# Fitting a minibinder to a SnoaL-like domain

How can one small protein satisfy charged side chains, a greasy patch and exposed backbone all at once? That is the problem posed by this site on a SnoaL-like domain-containing protein from the Asgard group. A helix presents glutamates and an arginine, neighbouring strands offer hydrophobic side chains and backbone hydrogen bonds, and a loop and the chain's tail complete the surface.

Target sequence: MLTTNPKLIAEVKSFFEEFVAAYPKDDLDRYLNLFSQDENLVMFGTSHKWLGWEEYKTAPAEEKERLGEITLTYDWLKINTHESVAWIASEVKVQFKVGEEWRIIPARLTGVVKKFQDKWKIVQGHISVSG

Starting binder, 89 residues: GKEYKQPRDPPEEGDLKFLAFIYFLELNPDITIIGGQRSNVRQLSPVVYEVVGRVNAPSEISTFRFIVRAENGRMVILSEEVVRRPRPQ

Predicted starting complex, target first:
């Protein structure tokens, strides 16, 4: 049985906005610090899967190197919370340049975040291309 | 052919899929909105791979086949085939 907690929802929404704002930029540490940096992290991208922090920690830099700055925006966001855990779903747009042209990839995003010592961290994430 | 930095040796499947997608976009600058994409990787030799895939756009469906050599820190496109078709109405 899920209980709505407006304070937790607001915290998770603020966390999601930080995730969007930090999505691979020049300050990669800002982005990397949003993740639970342990062996239990699971990330699915459109082409890769990463099991644990040791695999994932270099992925944002690799993506930024290939794509430059990536802009993430979202059309809608649904947040559910239970105690120190939240799960989210969103439809997003991923934008970057290849050559001279902007490319737009509509995508589906889901994730699980957990609160550790008053800080939210991503413990699982998945992004797939809409079809 | 076109060269890219090889992020690890040997390349992971995702490295080849990502490279193929980016190269497809470089070949097709007029395709700006990507509705979906998928690909499969087949290893042909210790350092040569085939990537076959499909890219969906609002008005077109494209397929590609790239042959890629990954060695010595570089991924090089050895051959390319791209077919672009209008979506069925």

The binder's opening strand and loop meet the charged helix. Its first helix reaches from target His48 to the patch around target Phe96 and Val98, and the stretch that follows pairs with the backbone of target Ile104 and Ser130.

All structures and binding effects here, however plausible, are computed rather than measured. Each variant edits the best binder so far, called the reference, and is compared with it.

## The binder's first helix and flanking residues

Is predicted binding preserved, improved or reduced with leucine in place of Glu12 and valine in place of Leu25?

Result: Greatly reduced, so the reference stays. Binder Glu12 only grazes target His48, whereas Leu25 rests against target Phe96, Val98 and Arg103. Valine is shorter and less suited to a helix, which may spoil that fit, but the variant has no reliable bound structure and neither edit is isolated.

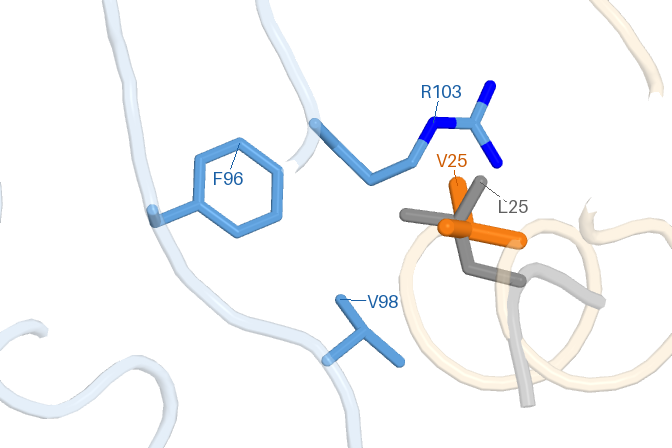
Valine in place of binder Leu25 near target Phe96, Val98 and Arg103, with the old side chain gray, the new one orange and target residues blue. Dashes in these pictures mark polar contacts in a single prediction; some don't hold up in repeat predictions, and the text doesn't count them.

Do aspartate in place of Glu26 and glutamate in place of Asn28 improve complementarity at the interface?

Result: No, predicted binding worsens sharply, and both are dropped. In the reference, binder Glu26 leans on target Val98, and Asn28 has a backbone hydrogen bond with target Arg103. The variant cannot be placed with confidence, leaving the cause uncertain.

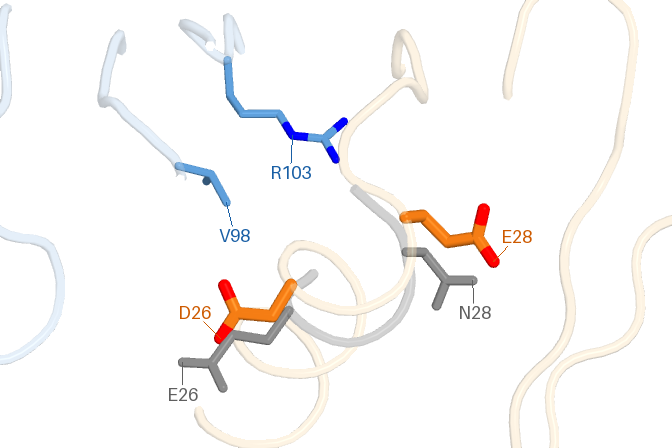
Aspartate in place of binder Glu26 and glutamate in place of Asn28, with target Val98 and Arg103.

Do tryptophan in place of Pro7 and threonine in place of Glu12 strengthen the binder's hold?

Result: Yes, modelled binding strengthens, and this becomes the reference. Proline hardly reaches target Glu62 and Arg66, while tryptophan lies against both and hydrogen-bonds to target Glu65. Threonine remains marginal to target His48. Binder Phe18 gains contact with that histidine, and binder Lys5 loses its salt bridge to target Glu65. The broad indole ring plausibly helps by covering the carbon stems of charged side chains, though the edits are not separated.

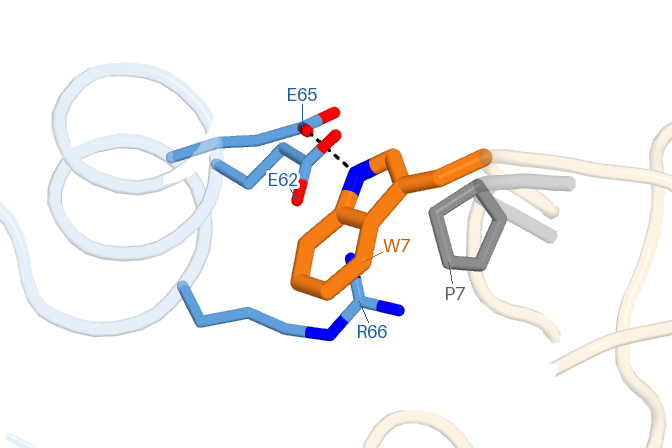
Tryptophan in place of binder Pro7, with target Glu62, Glu65 and Arg66.

What consequence do glutamine in place of Tyr4 and asparagine in place of Asp15 have for binding?

Result: Predicted binding becomes much weaker, and neither is kept. Binder Tyr4 sits against target Arg66, and Asp15 hydrogen-bonds to target His48. Losing either the ring or the negative charge could matter, but no dependable complex emerges.

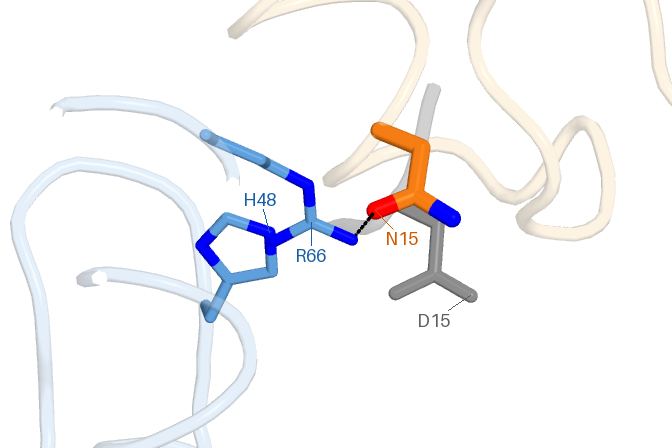
Asparagine in place of binder Asp15, with target His48 and Arg66.

## The target's strand edge, tail and histidine loop

Is isoleucine in place of Gln37 expected to increase affinity?

Result: No, little change is expected, and the reference stands. On the binder's second strand, glutamine skims target Thr46 and Ser47, while isoleucine skims target Val129, probably burying too little surface to matter. Binder Lys5 regains its salt bridge without evident benefit.

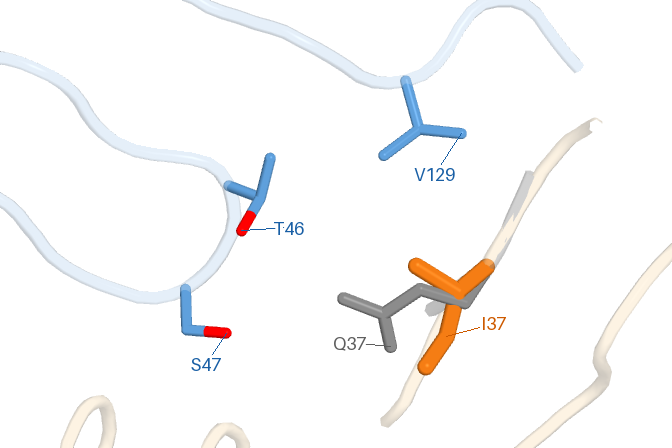
Isoleucine in place of binder Gln37, with target Thr46, Ser47 and Val129.

Is predicted binding preserved, improved or reduced with histidine in place of Gly14 and tyrosine in place of Ile34?

Result: Greatly reduced, and both are discarded. Tyrosine retains isoleucine's contacts with target Ile104 and Ile105. The new histidine presses against target His48, but binder positions 14 and 15 lose their backbone hydrogen bonds to it. Despite added salt bridges, binder Tyr4 and Lys5 lose contacts with target Arg66, and binder Arg8 nears that like charge. The extra bulk may shift how the binder sits.

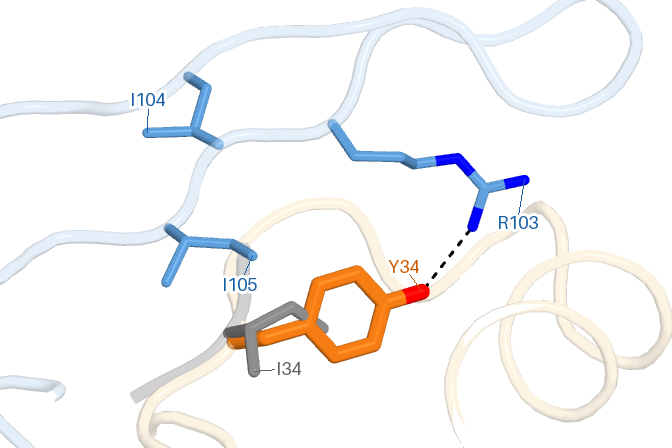
Tyrosine in place of binder Ile34, with target Arg103, Ile104 and Ile105.

Do tryptophan in place of Ile31 and leucine in place of Asn56 improve the fit?

Result: No, computed binding is essentially unchanged, so neither is adopted. Binder position 31 keeps its backbone hydrogen bond to target Arg103, and position 56 still only brushes target Gly131. Neither new side chain appears to find more surface to cover.

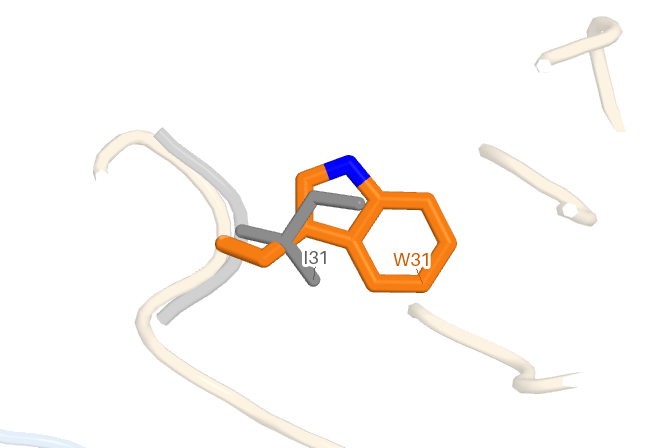
Tryptophan in place of binder Ile31, with no target residue close enough to draw.

Does glutamate in place of Ile33 strengthen the binder's hold?

Result: Yes, predicted binding strengthens, giving a new reference. The loop isoleucine scarcely meets target Ile104 and Pro106, whereas glutamate settles against Ile104. Further along, binder Gln37 pairs with the backbone of target Ser130, and binder Arg38 contacts target Gly131. Glutamate may pack with its stem while leaving its charge in water, helping the following strand to seat.

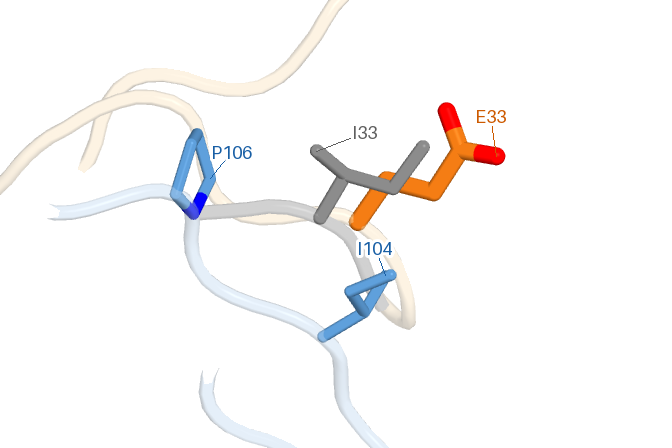
Glutamate in place of binder Ile33, with target Ile104 and Pro106.

What do glutamate in place of Gly35 and isoleucine in place of Gln37 do to binding?

Result: Very little in the prediction, and the reference remains. The glutamate only grazes target Ser130. Isoleucine preserves the backbone pairing with that serine, a bond that does not involve the side chain.

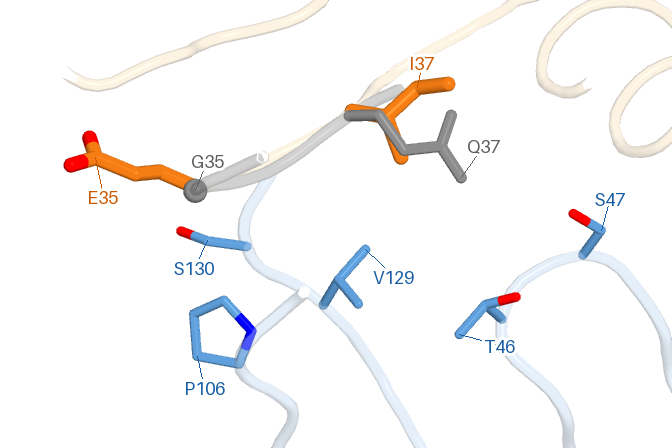
Isoleucine in place of binder Gln37 and glutamate in place of Gly35, with target Thr46, Ser47, Pro106, Val129 and Ser130.

Is methionine in place of Lys17 expected to increase affinity?

Result: No, a decrease is expected, so lysine stays. From the binder's first helix, methionine makes fuller contact with target Ser47, and binder Gly35 and Gly36 gain backbone bonds to target Ser130. However, binder Lys5, Trp7 and Phe18 lose interactions with target Arg66, Glu65 and Glu63, respectively. The gains seem to cost too much at the charged helix.

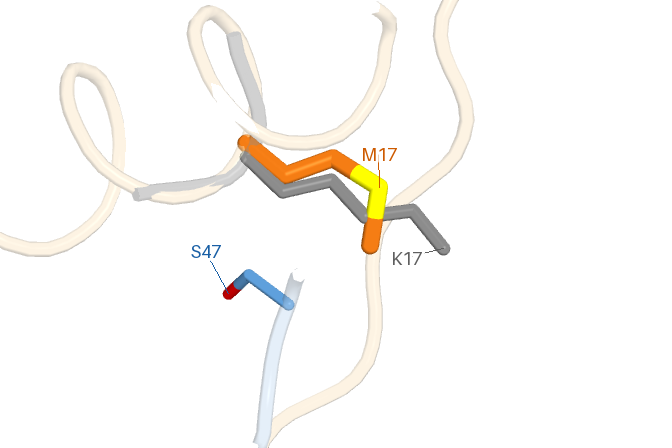
Methionine in place of binder Lys17, with target Ser47.

Is predicted binding preserved, improved or reduced with glutamate in place of Arg38?

Result: Reduced, and arginine is retained. Arginine rests on target Gly131, while glutamate finds no lasting partner. Hydrogen bonds from binder Gln37 and Asn56 to the target's tail also disappear. Since Gly131 ends the modelled target chain, its terminal carboxylate may repel glutamate.

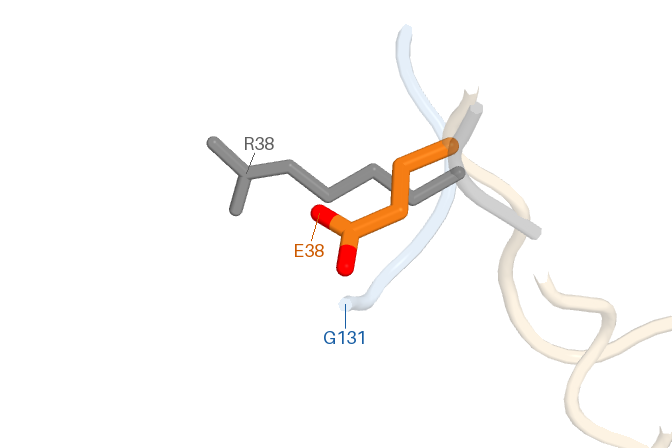
Glutamate in place of binder Arg38, with target Gly131.

## The hydrophobic patch and charged helix

Do alanine in place of Asp15 and tryptophan in place of Leu25 improve complementarity?

Result: No, modelled binding is far worse, and both are dropped. Alanine cannot reproduce aspartate's side-chain hydrogen bond to target His48, and tryptophan may crowd target Phe96, Val98 and Arg103. Without a trustworthy bound arrangement, both explanations remain guesses.

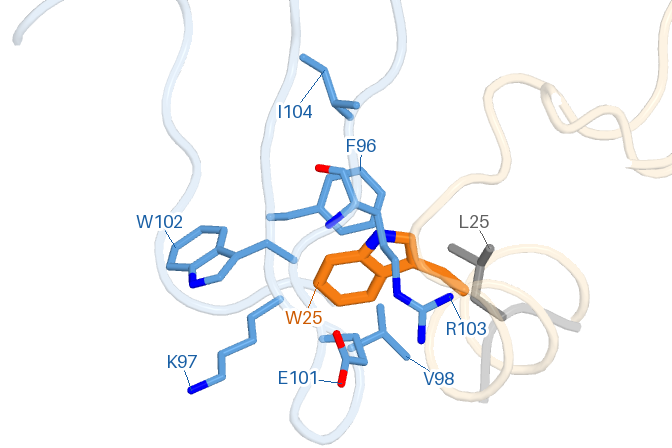
Tryptophan in place of binder Leu25, overlaid on the reference pose, with target Phe96, Lys97, Val98, Glu101, Trp102, Arg103 and Ile104.

Do serine in place of Lys5 and glutamate in place of Gly35 strengthen the binder's hold?

Result: Yes, predicted binding strengthens, and both enter the reference. Lysine's salt bridge to target Glu65, present again before this edit, gives way to serine hydrogen bonds with target Glu65 and Arg66, while the backbone bond to Arg66 survives. Binder Phe21 shifts from target Ile105 to Phe96. Glutamate remains peripheral and showed no benefit in its earlier pairing, so serine is the likelier contributor, though it is not tested alone.

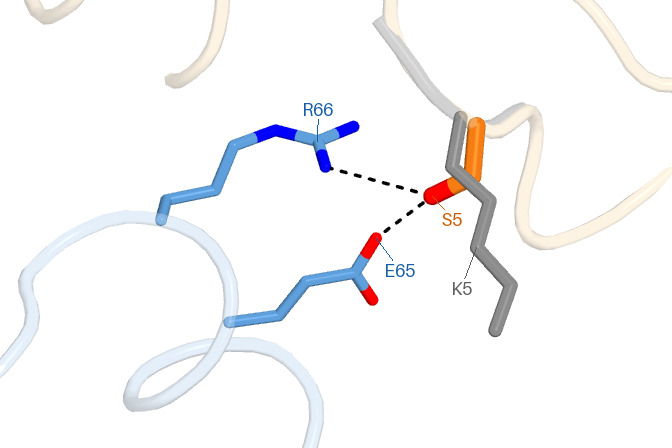
Serine in place of binder Lys5, with target Glu65 and Arg66.

What consequence do tyrosine in place of Arg8 and glutamine in place of Arg38 have?

Result: Computed binding becomes much weaker, so both arginines stay. Tyrosine forfeits the salt bridge to target Glu62, only brushing it and target Thr58, and glutamine slips away from target Gly131. Binder Tyr4, Ser5 and Trp7 also lose interactions with the charged helix. New contacts from binder Asp15 and Phe21 apparently cannot compensate.

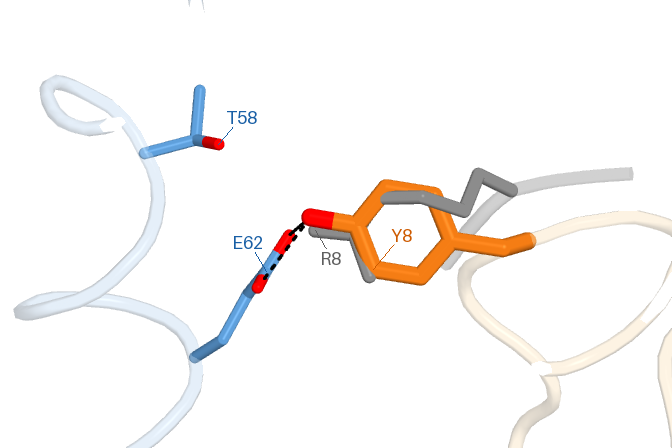
Tyrosine in place of binder Arg8, with target Thr58 and Glu62.

Are leucine in place of Phe18 and tyrosine in place of Gln37 expected to increase affinity?

Result: No, it is expected to stay about level, and neither is adopted. Leucine keeps phenylalanine's contacts with target His48 and Arg66 but not Glu63 and Leu67, while tyrosine maintains the backbone pairing with target Ser130. Binder Ser5 loses a hydrogen bond to target Arg66. New packing between binder Lys17 and target Ser47 may offset these losses.

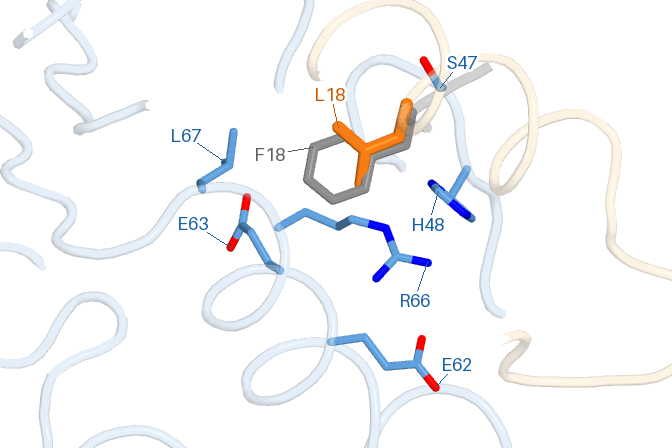
Leucine in place of binder Phe18, with target Ser47, His48, Glu62, Glu63, Arg66 and Leu67.

Is predicted binding preserved, improved or reduced with tryptophan in place of Phe21 and glutamine in place of Asn28?

Result: Greatly reduced, and the reference holds. Binder Phe21 lies against target Phe96, where a larger ring may not fit. Replacing binder Asn28 might instead disturb the loop that hydrogen-bonds to target Arg103. No convincing complex is available to settle the matter.

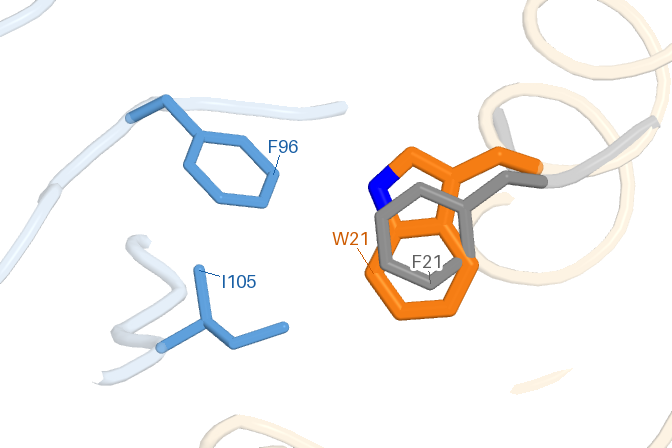
Tryptophan in place of binder Phe21, overlaid on the reference pose, with target Phe96 and Ile105.

## The whole interface

The best design carries Ser5, Trp7, Thr12, Glu33 and Glu35, and is predicted to bind far better than the starting binder.

Final sequence: GKEYSQWRDPPTEGDLKFLAFIYFLELNPDITEIEGQRSNVRQLSPVVYEVVGRVNAPSEISTFRFIVRAENGRMVILSEEVVRRPRPQ

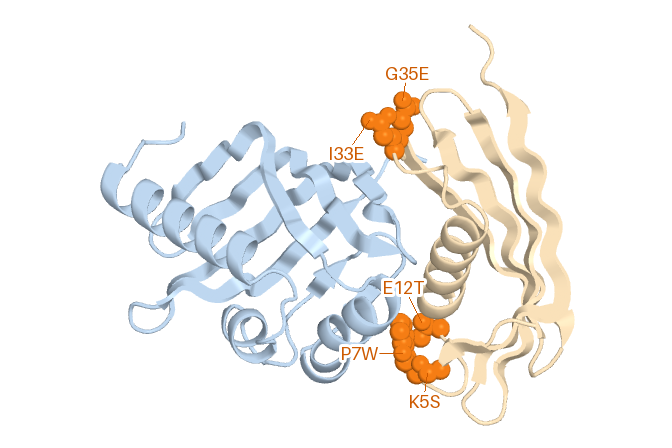
The final complex, with the target pale blue, the binder pale orange and side chains that differ from the start as orange spheres.

At the target's charged helix, the predictions favor a mix of binder side chains: aromatic rings at 4 and 7, a small hydrogen-bonding residue at 5, and arginine at 8 opposite target Glu62. Along the binder's first helix, they favor Asp15 facing target His48 and hydrophobic residues at 18, 21, 22 and 25, with some latitude at 18. Much of this rests on paired edits or contacts alone.

Single edits give firmer support for binder Glu33 against target Ile104, Arg38 at the target's tail, and lysine over methionine at 17. Binder positions 31 and 37 work through their backbone and tolerate the replacements tried. The predictions argue against a negative charge at binder position 38 and, more tentatively, against added bulk at 14, 21 or 34, resizing Leu25, or replacing Asp15, Glu26 or Asn28.